The starting design was a 113-residue nanobody set against a cAMP-binding domain from Micromonosporaceae, of the kind found in CRP and in the regulatory subunits of cAMP-dependent protein kinases. Every structure and effect described here came from computed predictions, not measurements.

Target sequence: MITSSVSASVQARRSTHHSARPLTPSARTALFDLGVRRQVDAGQIVIHEGFRESHLVLLEEGLTKVTANLPDGRTALLALRIGGDLVGEMSALNGEPRSATITTCRPTRYSVIRPDRFKLFLRNHPDAALELAAMVSDRLRWSNRRRIDFTGYGVKERVARVIAEMCRTHGRQQRDGVVIDVRLTQPELATICGAAETSVHKALRELRGDGLVETDYRRITVRDLPGLQKAGKLDPAAG

Starting nanobody: DVQLQASGGGSVQAGGSLRLSCVASQNLSSNDVMGWYRQVPGSQRERVALIQFDRTSYAGSVEGRFTISRDNAKNSIYLQMNNLKPEDSAVYYCRARGANDYWGQGTQVTVSS

Predicted starting complex, target first:
């Protein structure tokens, strides 16, 4: 019998834009060394909306959620950040109060960087400044796609599109699919998709029934990324 | 699990002072963000003051008049409100955020002109 060959045609992240990653390893190491290292448990507030401090946080290991209060009292999930991600850059660069709250979801290590040291670092490392600009551009593009999705796609398509994008940015390749293990709940996914929780639940059931994803407690595994991209009406990668 | 009991509201004439208290039923971490919010009926709840460790933040409309403080030994936060104005009239709520997000029941502040 033929021995099984694992499809190792994993090209992790094929990207046609300039950077799919927040920072290069050498830039991350240099930035970690600029700041004060911290380690905290899950449930810690690293940055809270409305505070006026301007320090940055460079995540080394862990998971954080970026949230904002809605006028009706709910909390919307805006983004997820993991090891290698820089957060707090908006206040550091423009001096505005914190626009969102950043809370750890599991034990997290990070470096707290003073804004003056960060700005000096960027002046002395133009490549890192370009990487930061690319990171900010990617975050803006993510946000713009969510706005476009609200007008152009139904709920199942929006859910498929968000999961496919998270697969690219937060996925870990495993034998049987790409695991998105970022402690995402269905209510949180609903706020990203701009949809009712019941509609998101239905969409996930349909995507599971089509063999495209599996869902576990706070974890999504993408079984068939090309199929999921088709369900979201995403253009298959040109490369 | 954690109950927040707000008190200290009341009626006062413009220019007066009040001190609000919020007591937690259990110890809270210093990393938790404690705060005061206020709401006028029919409006959204707005942030008034925040404290985490020894860091504070205030809404512009109250800066210089209100002071938030924290007494970890008593699991309490306070809001000293000076030079009160009629537009400060609202229900004031305390909030504790960390691993969980807790709200107090609120205390009424009424400032008459």

Numbering runs sequentially along each chain rather than by an antibody scheme. The nanobody sat mainly on the target's loop residues from Gly43 to Glu53. Its CDR1 met Gln44, Ile45 and His48, its CDR2 gathered around Phe51, and its CDR3 reached Gly43, His48 and the strand residue Asn69. The binder's Arg47 and Arg55 formed salt bridges with the target's Glu49 and Glu53, respectively.

## Step 1: L50I

With L50I, the binder was expected to bind more tightly. In CDR2, isoleucine lay against the target's His48 and Phe51, as leucine had. Elsewhere, the binder's Gln52 gained contact with Phe51, and its Trp103 hydrogen-bonded to the backbone of the target's Gly73. Moving the side chain's branch point may have let the surfaces settle together. This variant became the parent, the design on which further swaps were made.

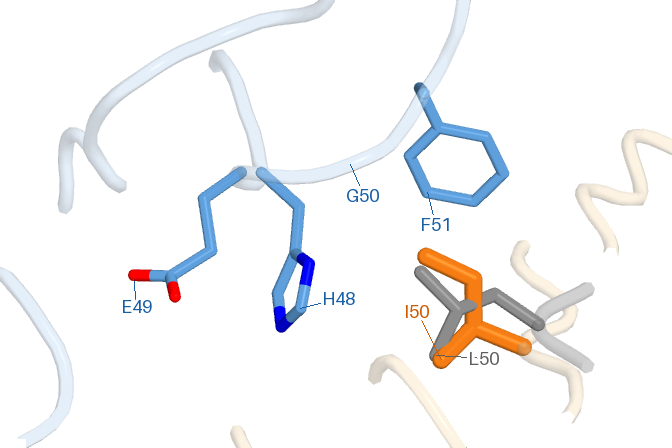
L50I beside target residues His48 to Phe51, with the old side chain gray, the new one orange and the target's residues blue. Throughout, dashed lines are the polar contacts of just the one model drawn; the discussion ignores those that don't recur across predictions.

## Step 2: Q52I/R97Y/A99Q

With Q52I/R97Y/A99Q, the binder held the target far less firmly in the model, and no reliable pose emerged. In the parent, Gln52 had hydrogen-bonded to the backbone of the target's Ile45, Arg97 to His48, and the backbone of Ala99 to Gly43. Isoleucine cannot make the first of these bonds, but the swaps could not be judged separately. The parent stayed.

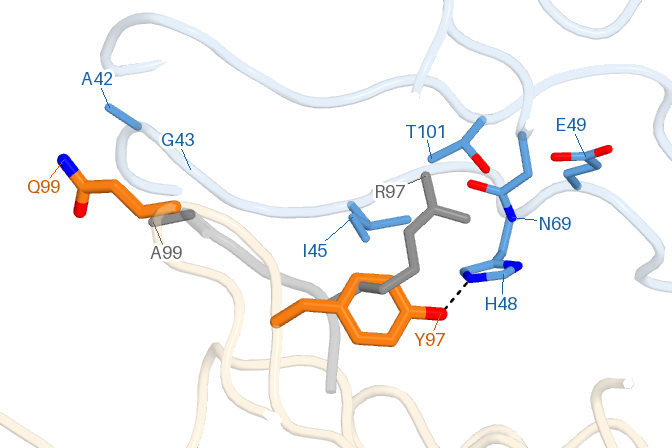
R97Y and A99Q with target residues including Gly43, Ile45 and His48.

## Step 3: I50F

Variant I50F showed a large loss in predicted affinity and could not be placed with confidence. Ile50 had fitted against the target's His48 and Phe51. Phenylalanine is also hydrophobic, so the likely difficulty was accommodating a larger, rigid ring. The swap was dropped.

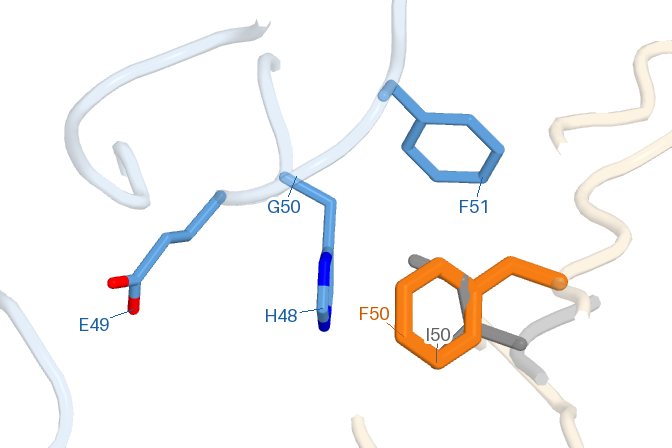
I50F beside the target's His48, Glu49, Gly50 and Phe51.

## Step 4: V33D/R95Y

The binder with V33D/R95Y was predicted to bind far less avidly than the parent, and its position was unresolved. Val33 of CDR1 had rested on the target's Ile45 and His48, while Arg95 of CDR3 had hydrogen-bonded to Asn69. Burying a charge at the first site or losing arginine at the second could each have been costly. Neither swap was kept.

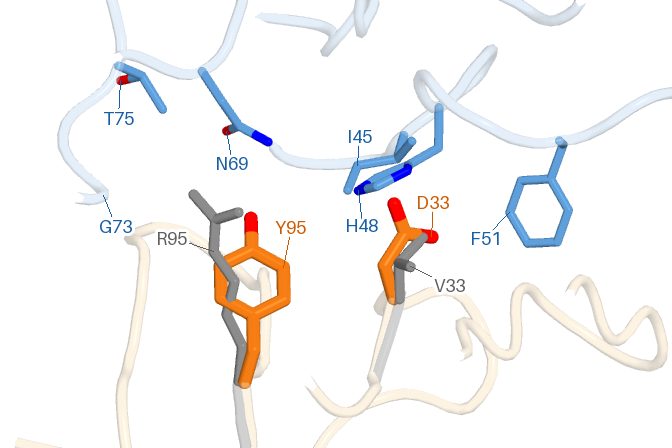
V33D/R95Y laid onto the earlier pose, near target residues including Ile45, His48 and Asn69.

## Step 5: R97V

R97V presumably made the binder inferior to the parent in predicted binding. Arg97 of CDR3 had lain along the target's His48 and hydrogen-bonded to it, whereas valine only grazed His48 and Ile45. The binder's Ile50 also lost His48, and its Gln52 lost the bond to Ile45. New contacts from the binder's Asn31 to Ile45 and Ala99 to Gly43 apparently did not compensate. Valine seemed too short and nonpolar here, and arginine stayed.

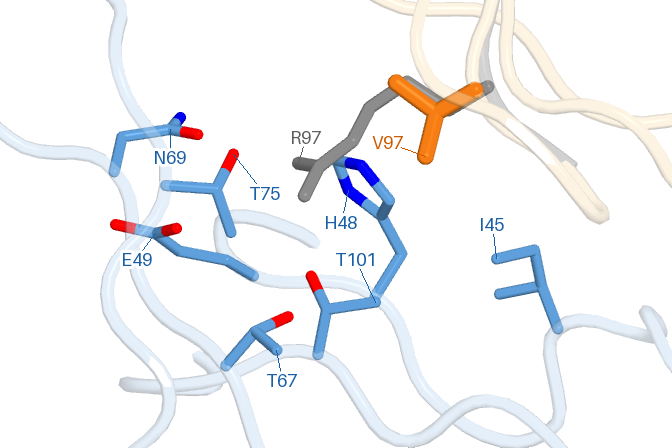
R97V with target residues including Ile45, His48 and Glu49.

## Step 6: N31K/R55Y/R95K

With N31K/R55Y/R95K, the binder was expected to bind much less tightly, and it had no dependable pose. The swaps touched all three CDRs, where Asn31 had hydrogen-bonded to the target's Ile45 backbone, Arg55 had paired with Glu53, and Arg95 had bonded to Asn69. Tyrosine cannot form a salt bridge there, though any of the changes might have mattered. The set was discarded.

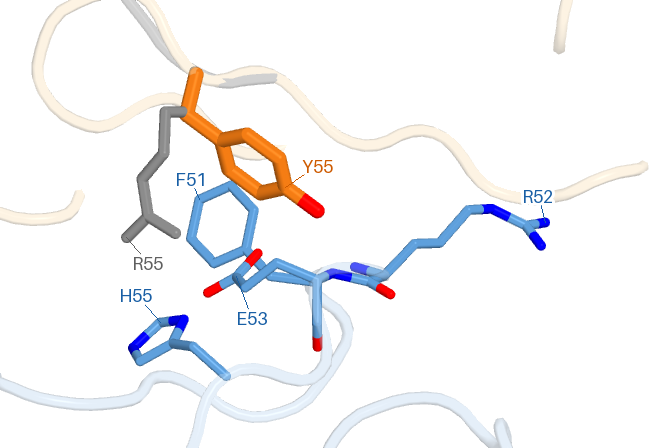
R55Y laid onto the earlier pose, beside the target's Phe51, Arg52, Glu53 and His55.

## Step 7: A99N

With A99N, the modelled binder held the target far less firmly, and its placement became uncertain. Ala99 had bonded backbone to backbone with the target's Gly43. Asparagine could in principle do the same, so the contacts left the result unexplained. A larger side chain may have crowded this close approach or reshaped CDR3. Alanine was retained.

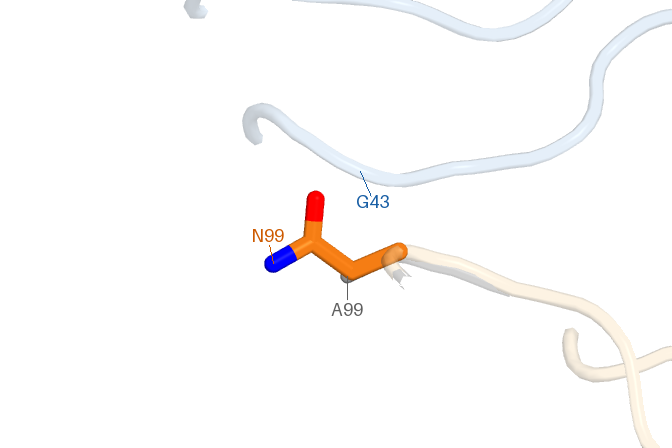
A99N next to the target's Gly43.

## Step 8: S29V/S57M

Variant S29V/S57M suffered a large loss in computed affinity and lacked a trustworthy pose. Ser29 of CDR1 had only brushed the target's Gln44, but Ser57 of CDR2 had touched Phe51 and hydrogen-bonded to the Gly50 backbone. Trading that small hydroxyl for methionine was the likelier cause, although it was not tested alone. Both serines stayed.

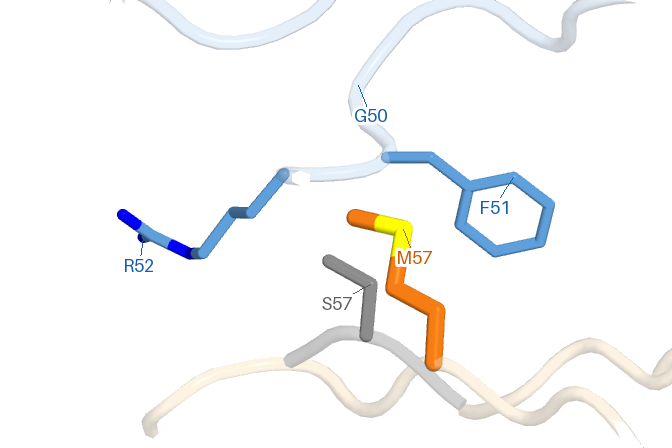
S57M beside the target's Gly50, Phe51 and Arg52.

## Step 9: R95S

The binder with R95S was expected to bind far less avidly than the parent, and no convincing complex formed. This swap isolated Arg95 and its hydrogen bond to the target's Asn69. Serine is polar but probably could not span the gap. Losing this arginine might also have sufficed to explain steps 4 and 6. The parent was unchanged.

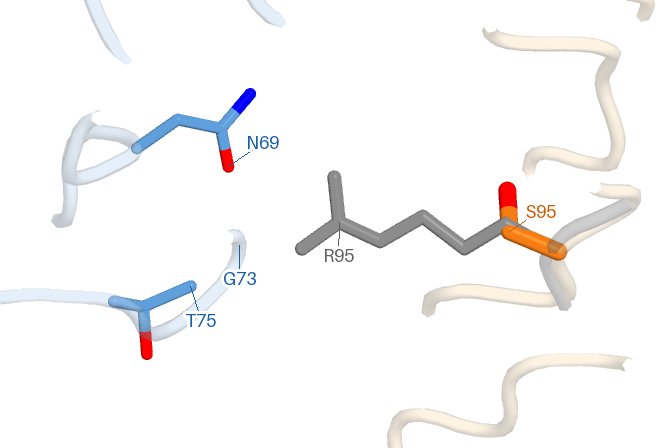
R95S laid onto the earlier pose, near the target's Asn69, Gly73 and Thr75.

## Step 10: N31A/I50E

N31A/I50E left the binder far inferior to the parent in predicted binding, with no settled pose. Alanine removed the amide of Asn31, which had met the target's Gln44 and bonded to Ile45. Glutamate put a charge where Ile50 had covered His48 and Phe51, close to the target's acidic Glu49. Either could have hurt, and both were dropped.

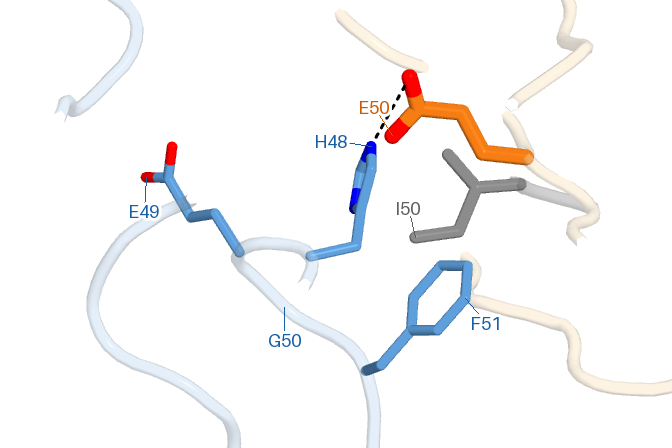
I50E beside target residues His48 to Phe51.

## Step 11: R95E/D101S

With R95E/D101S, the binder was expected to bind much less tightly, and its pose was again in doubt. Asp101 of CDR3 had made only glancing contact with the target's Thr75. Replacing Arg95, the partner of the target's Asn69, with a shorter, oppositely charged residue was the more plausible cause, given step 9. The pair was not kept.

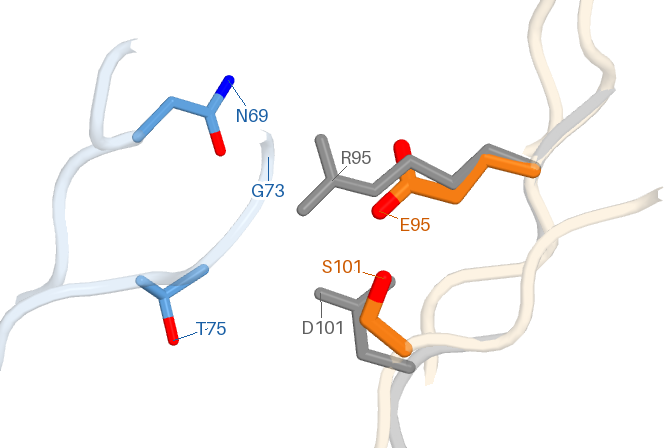
R95E/D101S laid onto the earlier pose, near the target's Asn69, Gly73 and Thr75.

## Step 12: I50W/R55N/R97E

With I50W/R55N/R97E, the binder held the target far less firmly in the prediction and could not be positioned reliably. Tryptophan brought more bulk to the site by the target's Phe51 than phenylalanine had. Asparagine removed the charge that had paired with Glu53, and glutamate reversed the charge facing His48. Their shares could not be separated, and the parent stayed.

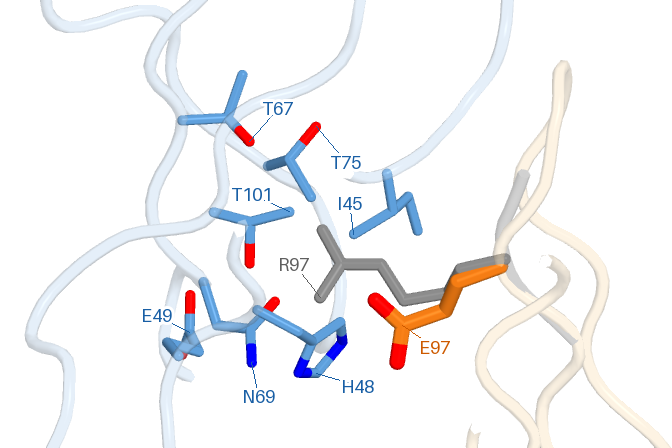
R97E laid onto the earlier pose, with target residues including His48 and Glu49.

## Step 13: S29L/N31V/T56M

Variant S29L/N31V/T56M showed a large drop in predicted affinity, with no credible pose. Ser29 and Thr56 had merely skimmed the target's Gln44 and Phe51, respectively, whereas Asn31 had bonded to the Ile45 backbone. Losing that amide was a reasonable suspect, but Asn31 was never changed alone. These swaps were set aside.

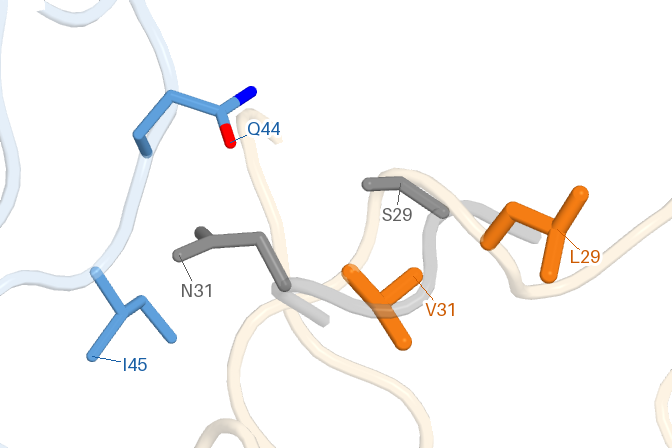
S29L and N31V laid onto the earlier pose, beside the target's Gln44 and Ile45.

## Step 14: D32N/T56V/R97Q

The binder with D32N/T56V/R97Q was predicted to bind more avidly than the parent. Gln97 kept both the hydrogen bond and the close contact with the target's His48, suggesting that this site needed polar reach more than positive charge. Position 32 of CDR1 still had no steady target contact, and Val56 grazed Phe51 as threonine had.

Elsewhere, the binder's Arg47 and Ile50 gained contact with the target's Gly50 and its Ala99 with Gly43, while Ile50 lost His48. No single swap could be credited, and all three passed into the new parent.

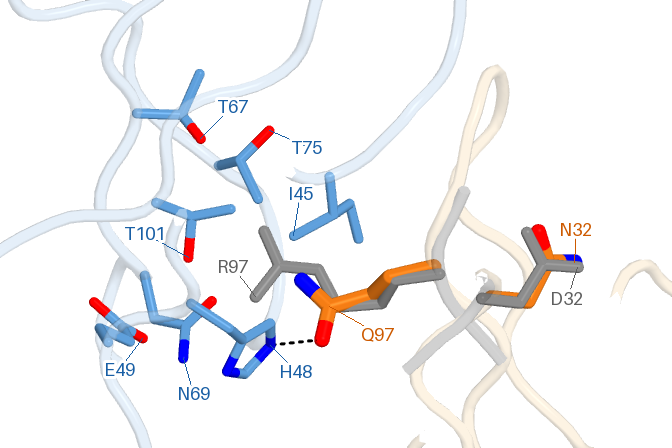
R97Q and D32N with target residues including Ile45, His48 and Glu49.

## Step 15: R55K/D101L

R55K/D101L presumably made the binder superior to the parent in modelled binding. Lys55 preserved the salt bridge to the target's Glu53 and the contact with Phe51, and now also lay against Glu53. Leu101 lightly touched the target's Gly73 as well as Thr75.

The binder's Asn31 gained contact with Ile45, while Arg47 left Gly50 and Gln97 kept only its hydrogen bond to His48. A closer lysine fit or the removal of aspartate's charge could have helped. Both swaps were kept.

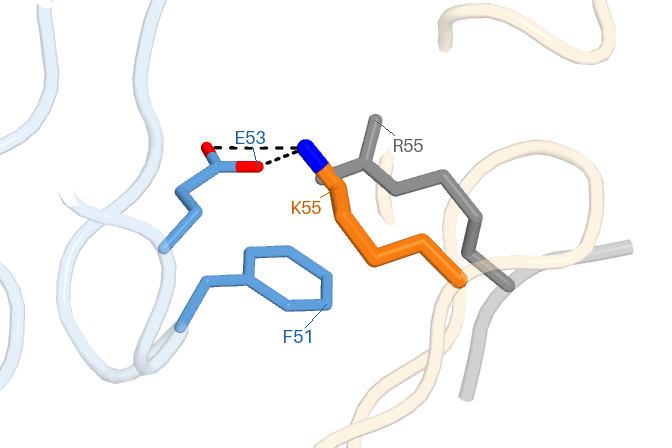
R55K beside the target's Phe51 and Glu53.

## What the predictions favored

The best design carried D32N/L50I/R55K/T56V/R97Q/D101L. Its predicted binding was far better than that of the start, and its interface was modelled with confidence.

Final nanobody: DVQLQASGGGSVQAGGSLRLSCVASQNLSSNNVMGWYRQVPGSQRERVAIIQFDKVSYAGSVEGRFTISRDNAKNSIYLQMNNLKPEDSAVYYCRAQGANLYWGQGTQVTVSS

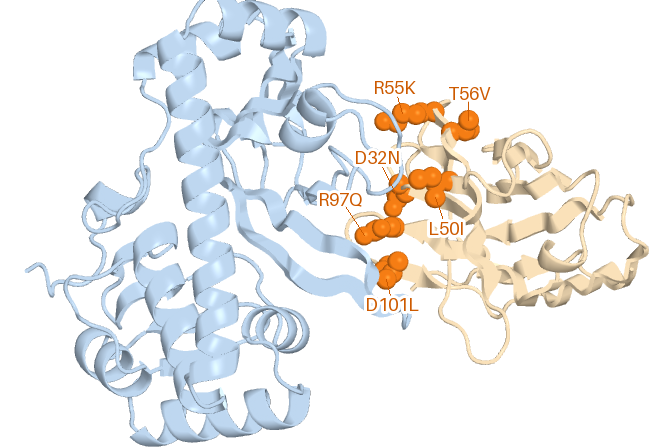
The final complex, with the target pale blue, the binder pale orange and the side chains changed from the start as orange spheres.

The predictions favored compact hydrophobic side chains at binder positions 33 and 50, valine and isoleucine, which together covered the target's Ile45, His48, Gly50 and Phe51. Around them, the binder's Asn31, Gln52, Ser57, Ala99 and Trp103 hydrogen-bonded to the target's backbone, and positive charges at 47 and 55 met Glu49 and Glu53. Position 95 appeared to need arginine to reach the target's Asn69, while position 97 suited a long hydrogen-bonding side chain, glutamine or arginine, facing His48.

The clearest things to avoid, each shown by a single swap, were an aromatic ring at binder position 50, a short side chain at 95 or 97, and asparagine in place of the small Ala99. Acidic residues at 33 or 50 and replacements of Asn31, Gln52 or Ser57 were also disfavored, though only in combination with other swaps.